Substitutions in a minibinder against an HTH cro/C1-type domain

An aspartate set among leucines marked this site on an HTH cro/C1-type domain-containing protein from Eubacteriales. Every structure and binding effect below came from computation rather than experiment.

Target sequence: MQYKRIRELREEQHLTQRQIAELLQISRSSYSNYERGTTDIPLVVICGLADIHHTSLDYLAGLTDRRIPQGQKQ

Starting binder, 81 residues: MSLREVLKDRSFWEEIERLFERGDIEGLKELFKEFFRRYGDELGMSYVVVSYFLDRPDPELVRHNLARIYRYLKRERERLQ

Backbone model:
Amino acid sequence: MQYKRIRELREEQHLTQRQIAELLQISRSSYSNYERGTTDIPLVVICGLADIHHTSLDYLAGLTDRRIPQGQKQ
Amino acid sequence: MSLREVLKDRSFWEEIERLFERGDIEGLKELFKEFFRRYGDELGMSYVVVSYFLDRPDPELVRHNLARIYRYLKRERERLQ
Repeated sequence: MQYKRIRELREEQHLTQRQIAELLQISRSSYSNYERGTTDIPLVVICGLADIHHTSLDYLAGLTDRRIPQGQKQ
Repeated sequence: MSLREVLKDRSFWEEIERLFERGDIEGLKELFKEFFRRYGDELGMSYVVVSYFLDRPDPELVRHNLARIYRYLKRERERLQ
């Protein structure tokens, strides 16, 4: 499964790979591999990214264009 | 039944916890897949995503992912109250 939107969202928030890896409590090299799609992203990491970017797993995975799920409050 | 009603339903949680206590991994996978098939779009975690993480070949990873989904649903229950 590819997560095409994680790079875009990180750049939109003006975060370096090191900064977002720090928020996720993982190494920068692991994060870089996840962002490039060379390694599968663990569920715990993708959940953390959804929290950081205030979005859903489906949005990060490109399965919807709805950035905020219908059932979530803004 | 609505998402809110299911997450407030005591029987729903008791069944999940019973399956965890018995170590019934296949029962947990089936329950979560059915739940997310019905409610996943509303939650932003669709059946496709859930199936991907529950159908991993490593059984220890599957057990970890089941526990993570349980915590996710508990957090959603609190958010809806």

That aspartate, target Asp58, hydrogen-bonded to the binder's Gly44–Ser46 loop. Binder helices 4 and 5 covered target Leu43, and binder arginines paired with target Asp40 and Asp51. Each trial modified the parent, meaning the best design so far. All substitutions were in the binder.

Trial 1. Computationally, the binder carrying p.Gly40Asn, p.Phe53Met and p.Asn65Ser bound very unfavorably compared with the parent. Phe53 and Asn65 had rested against target Leu43, while Gly40 only grazed target Asp58. No reliable pose emerged, so thinner coverage of the leucine remained only a possible cause.

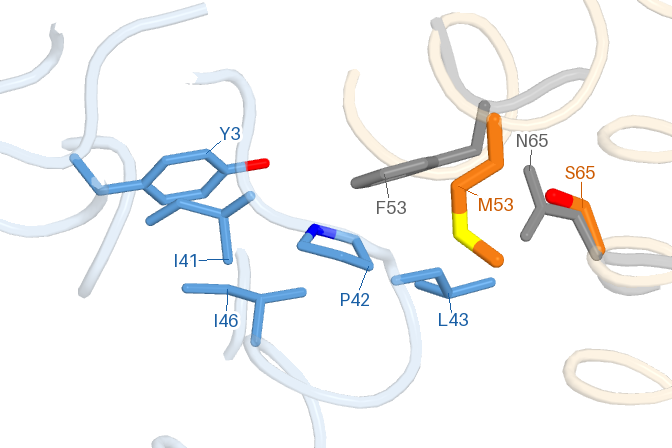
p.Phe53Met and p.Asn65Ser overlaid on the parent's pose near target Leu43, with old side chains gray, new ones orange and target residues blue. Dashes in these pictures mark polar contacts in a single prediction; the text follows the consensus of the predictions, so the two can differ.

Trial 2. With p.Tyr52Trp and p.Arg56Pro, the predicted grip on the target loosened sharply. Tyr52 of helix 4 had hydrogen-bonded to target Asp40, and loop residue Arg56 had formed a salt bridge with it. Proline cannot supply that charge and constrains the backbone, but the placement was too uncertain to interpret.

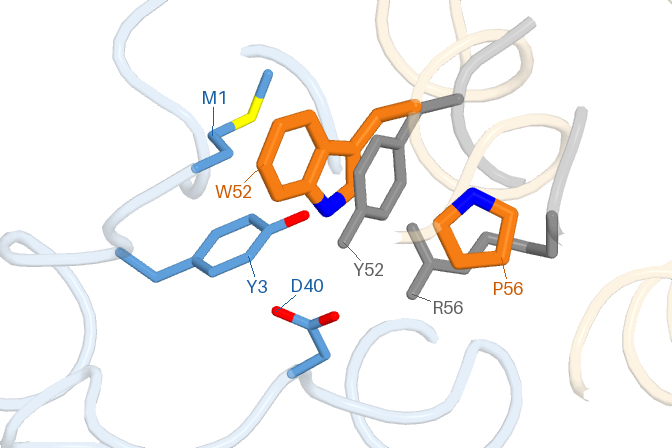
p.Tyr52Trp and p.Arg56Pro beside target Met1, Tyr3 and Asp40.

Trial 3. Together, p.Val48Leu and p.Ile69Val likely made a much looser binder. Val48 in helix 4 had touched target Leu63, and Ile69 in helix 5 target Leu43. Both swaps preserved hydrophobicity, yet no dependable complex formed, suggesting that shape mattered at one or both positions.

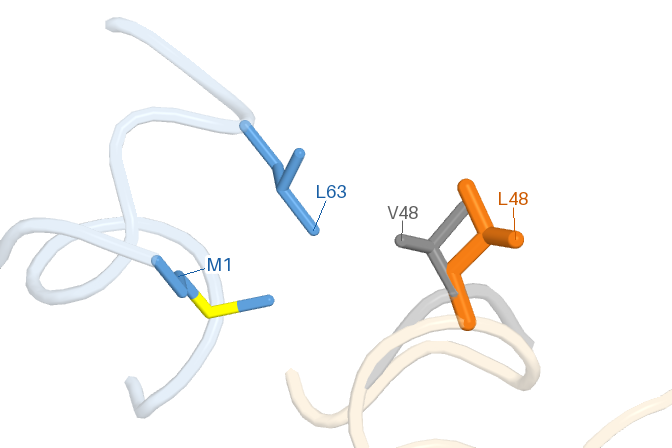
p.Val48Leu near target Met1 and Leu63.

Trial 4. Per the model, binding after p.Asp41Glu and p.Tyr52Asp moved far upward. Asp41 in helix 3 had sat near the like charge of target Asp58, which Glu41 merely brushed. Asp52 kept the contact with target Met1 but lost the bond to Asp40, while binder Phe53 gained target Tyr3 and Pro42. Reduced repulsion or better seating of Phe53 may have helped. Both substitutions were carried forward.

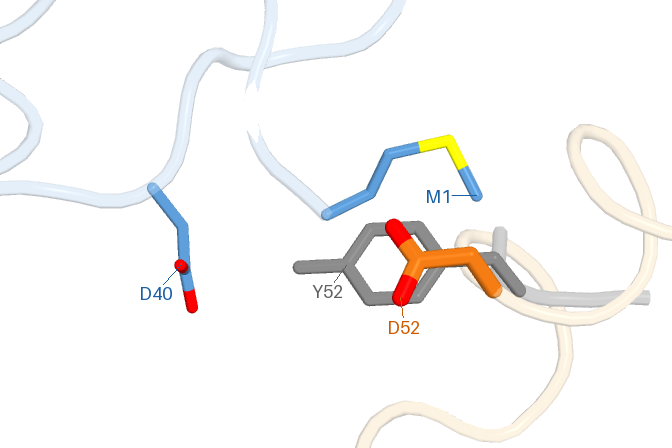
p.Tyr52Asp beside target Met1 and Asp40.

Trial 5. The pair p.Met45Tyr and p.Phe53Leu was modeled and appeared to impair binding severely. Loop residue Met45 had lain against target Leu57, and Phe53 against target Tyr3, Pro42, Leu43 and Ile46. No credible pose remained; a rigid ring at 45 or a missing ring at 53 might have spoiled the fit.

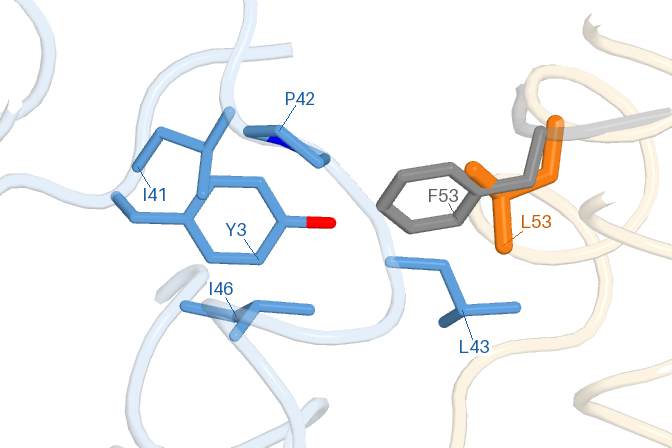
p.Phe53Leu overlaid on the parent's pose among target Tyr3, Pro42, Leu43 and Ile46.

Trial 6. With p.Leu31Ile, p.Met45Ile and p.Arg68Ala in place, the modeled binder appeared to underperform the parent badly. Position 31 lay outside the interface, Ile45 still met target Leu57, and Ala68 in helix 5 kept target Leu43 but lost Val44. New hydrogen bonds appeared elsewhere, so the contacts poorly explained so large a drop.

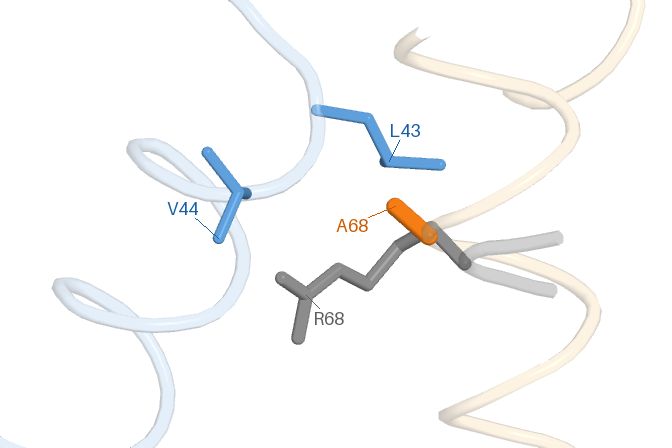
p.Arg68Ala beside target Leu43 and Val44.

Trial 7. Computationally, the binder carrying p.Val49Ile and p.His64Gln bound favorably compared with the parent. In helix 4, Val49 had reached only target Leu57; Ile49 also reached Asp58 and Leu63, plausibly filling spare room with its extra carbon. Position 64 made no lasting contact, though its contribution was not isolated. This became the parent.

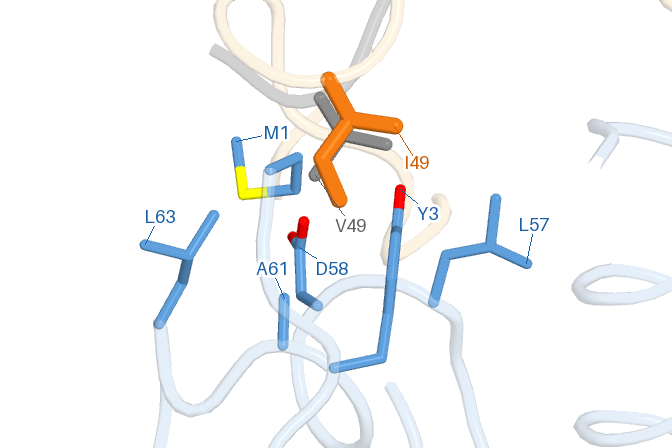
p.Val49Ile among target Leu57, Asp58 and Leu63.

Trial 8. Under p.Ser46Thr, p.Asn65Ser and p.Arg79His, the computed grip loosened greatly. Thr46 preserved the hydrogen bonds to target Asp58, but the shorter Ser65 nearly let go of target Leu43. In helix 5, His79 lost the arginine's hold on target Gly71 and Gln72, and binder Glu42 also released Gly71. These losses probably outweighed the contacts gained.

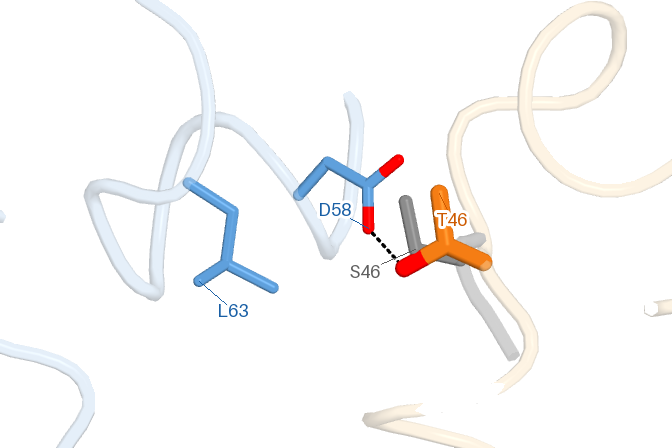
p.Ser46Thr beside target Asp58 and Leu63.

Trial 9. The combination of p.Phe53His, p.Asn65His and p.Glu76Lys likely made the binder far looser. His53 retained target Leu43 but lost Pro42 and Ile46, and His65 scarcely reached Leu43. Position 76 in helix 5 skimmed target Gln72 with either charge. Poorer packing around the leucine was one plausible cause.

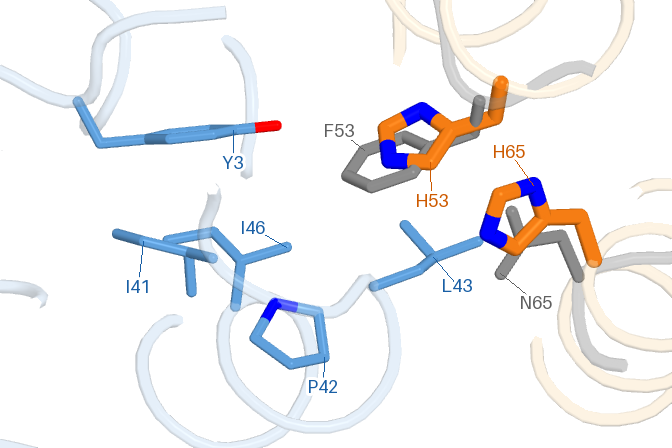
p.Phe53His and p.Asn65His near target Pro42, Leu43 and Ile46.

Trial 10. Per the model, binding after p.Ile49Arg, p.Arg56Leu and p.Arg75Tyr moved steeply downward, leaving no trustworthy pose. Arg56 had only grazed target Asp40, whereas Arg75 in helix 5 had paired with target Asp51. Forcing a charge into Ile49's place between target Leu57 and Leu63 may have been especially costly.

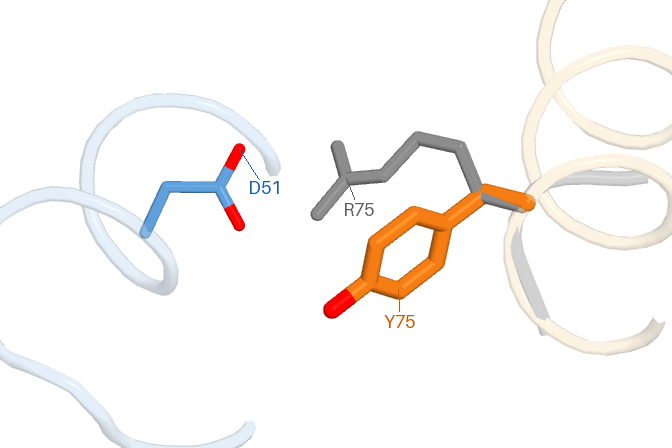
p.Arg75Tyr overlaid on the parent's pose beside target Asp51.

Trial 11. Modeled together, p.Ser11Ala, p.Arg56Tyr and p.Tyr72Met appeared to impair binding. Tyr56 settled against target Asp40 and Ile41 and hydrogen-bonded to the Ile41 backbone; positions 11 and 72 had no persistent contact before or after. However, links to target Asp51, Gly71 and Gln72 were lost, suggesting that one edge gained at the other's expense.

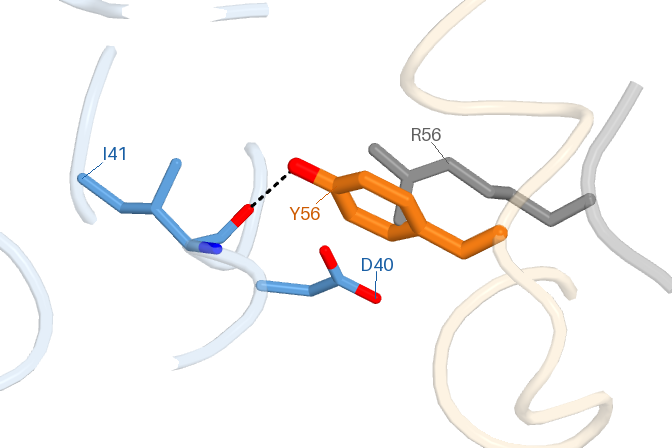
p.Arg56Tyr beside target Asp40 and Ile41.

Trial 12. With p.Phe53His and p.Arg68Ala in place, the binder appeared to match the parent in predicted binding, and the parent was retained. His53 kept target Leu43 and traded Pro42 and Ile46 for a hydrogen bond to target Tyr3. Ala68 lost target Cys47 but touched Leu43 and Val44. This tolerance shifted suspicion in trials 6 and 9 toward the accompanying substitutions.

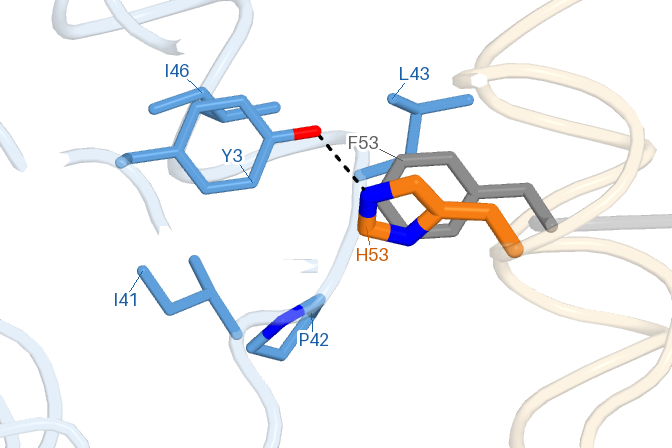
p.Phe53His among target Tyr3, Pro42, Leu43 and Ile46.

Trial 13. Computationally, the binder carrying p.Ile49Met and p.Glu76Tyr bound unfavorably compared with the parent. Met49 added target Tyr3 to the isoleucine's contacts, and Tyr76 engaged target Gly71 and Gln72. Meanwhile, binder Glu42, Val48 and Phe53 lost target Gly71, Met1 and Pro42, respectively. The longer side chains may have displaced their neighbors.

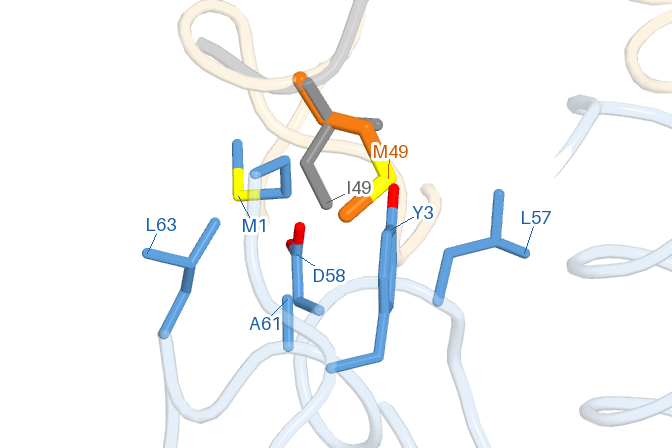
p.Ile49Met among target Tyr3, Leu57, Asp58 and Leu63.

Trial 14. With p.Met45Phe, p.Phe53Leu and p.Arg79Gln, the predicted grip loosened drastically. The original residues had contacted target Leu57, the Pro42–Leu43 patch and Gly71–Gln72, respectively. As in trial 5, an aromatic at 45 combined with leucine at 53 yielded no reliable pose, and their effects could not be separated.

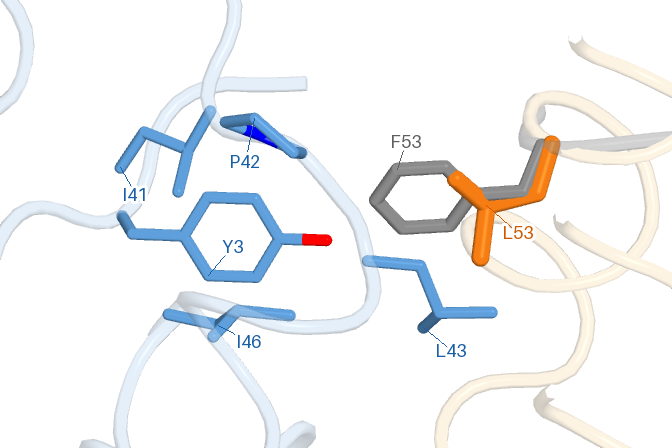
p.Phe53Leu overlaid on the parent's pose near target Pro42, Leu43 and Ile46.

Trial 15. The substitutions p.Glu34Asp and p.Phe53His likely made the binder neither tighter nor looser, and were not kept. Position 34 in helix 3 stayed off the interface. His53 again held target Leu43 while losing Pro42 and Ile46, and binder Arg56 regained its salt bridge to target Asp40. A flat ring, even a polar one, seemed sufficient at 53.

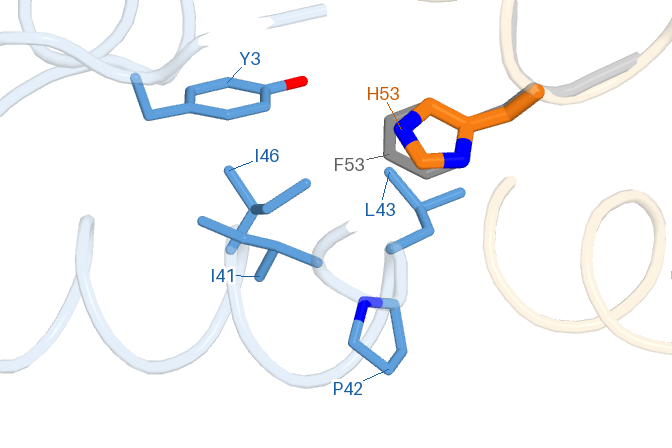
p.Phe53His beside target Pro42, Leu43 and Ile46.

Trial 16. Per the model, binding after p.Leu43Val, p.Arg75Asn and p.Glu76Met moved upward. Binder position 43, in helix 3, remained peripheral. Asn75 gave up the salt bridge to target Asp51, but Met76 lay against target Gln72, which the glutamate had only skimmed. Binder Tyr72 newly met target Cys47 and Leu57, and the Glu42 backbone switched from target Gly71 to Gln72. Added packing plausibly repaid the lost charge pair. All three substitutions were carried forward.

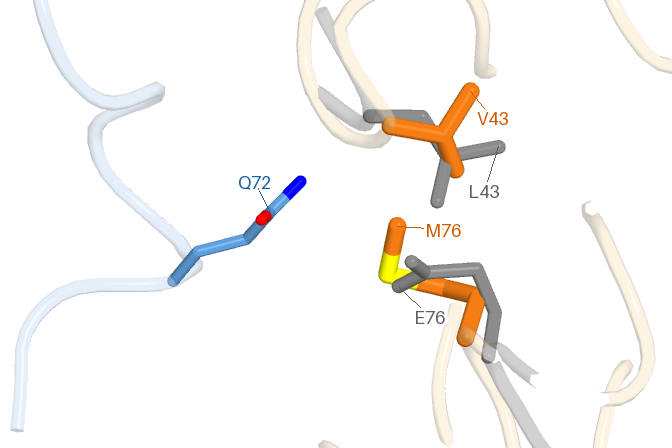
p.Leu43Val and p.Glu76Met near target Gln72.

Trial 17. The pair p.Met45Lys and p.Arg79Lys was modeled and appeared to impair binding profoundly, with no convincing pose. Arg79 had made only glancing contact with target Asp51 and Gln72, so placing a charge where Met45 met target Leu57 seemed the likelier cause.

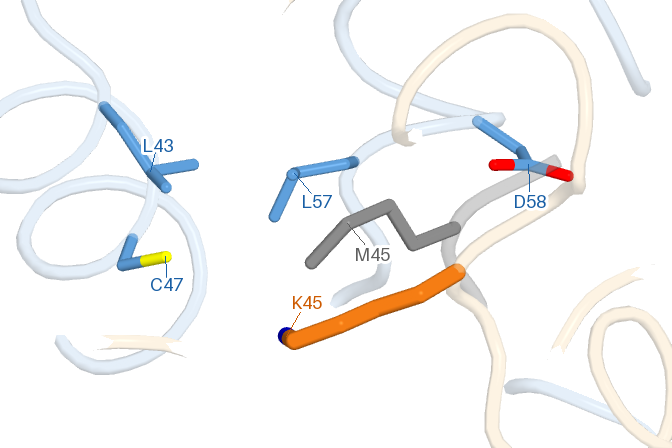
p.Met45Lys among target Leu43, Cys47, Leu57 and Asp58.

Trial 18. With p.Gly44Lys, p.Ser46Arg and p.Phe53Met in place, the modeled binder appeared to fall far short of the parent and could not be placed reliably. Gly44 had bonded to the backbone of target Leu57 and Asp58, and Ser46 to Asp58. Despite their complementary charge, the long replacements may have crowded this close approach; removing the Phe53 ring from target Pro42 and Leu43 could also have contributed.

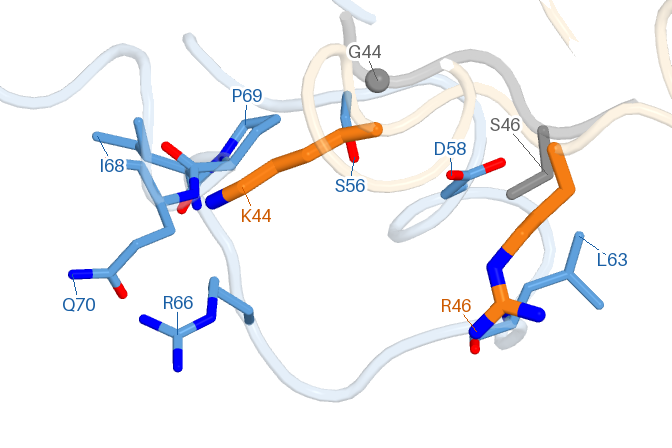
p.Gly44Lys and p.Ser46Arg overlaid on the parent's pose near target Ser56, Asp58 and Leu63.

The best design came from trial 16 and had a confidently modeled interface, with far better predicted binding than the start. It carried p.Asp41Glu, p.Leu43Val, p.Val49Ile, p.Tyr52Asp, p.His64Gln, p.Arg75Asn and p.Glu76Met.

Final binder: MSLREVLKDRSFWEEIERLFERGDIEGLKELFKEFFRRYGEEVGMSYVIVSDFLDRPDPELVRQNLARIYRYLKNMRERLQ

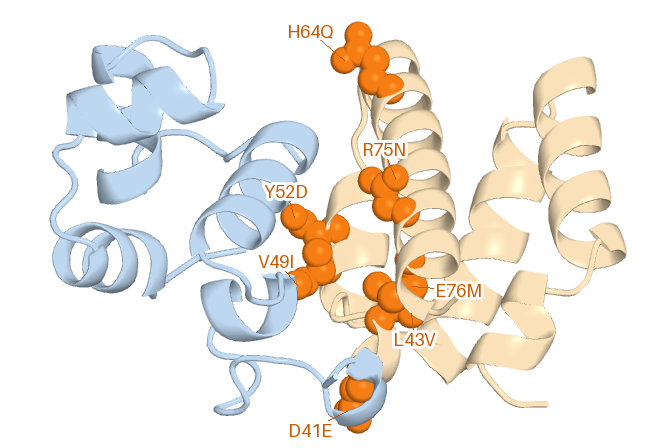
The final complex, with target pale blue, binder pale orange and side chains differing from the start as orange spheres.

Substitutions were always tested in groups, so preferences at single positions remained inferences. Around target Leu57, Asp58 and Leu63, the predictions favored a close-fitting binder loop: glycine at 44 for backbone bonding, flexible nonpolar methionine at 45 and a small hydroxyl at 46, supported by Val48 and Ile49. Around target Leu43, they favored a ring at binder position 53, phenylalanine or histidine, with Asn65 and Ile69; Arg68 added packing but seemed replaceable. Binder Tyr72 against target Cys47 and Leu57, and Met76 against target Gln72, completed the interface.

Salt bridges to target Asp40 and Asp51 appeared dispensable. The predictions argued against aspartate at binder position 41 together with tyrosine at 52, positive charges at 44–46 or 49, aromatic or branched replacements for Met45, leucine or methionine at 53, and serine or histidine at 65.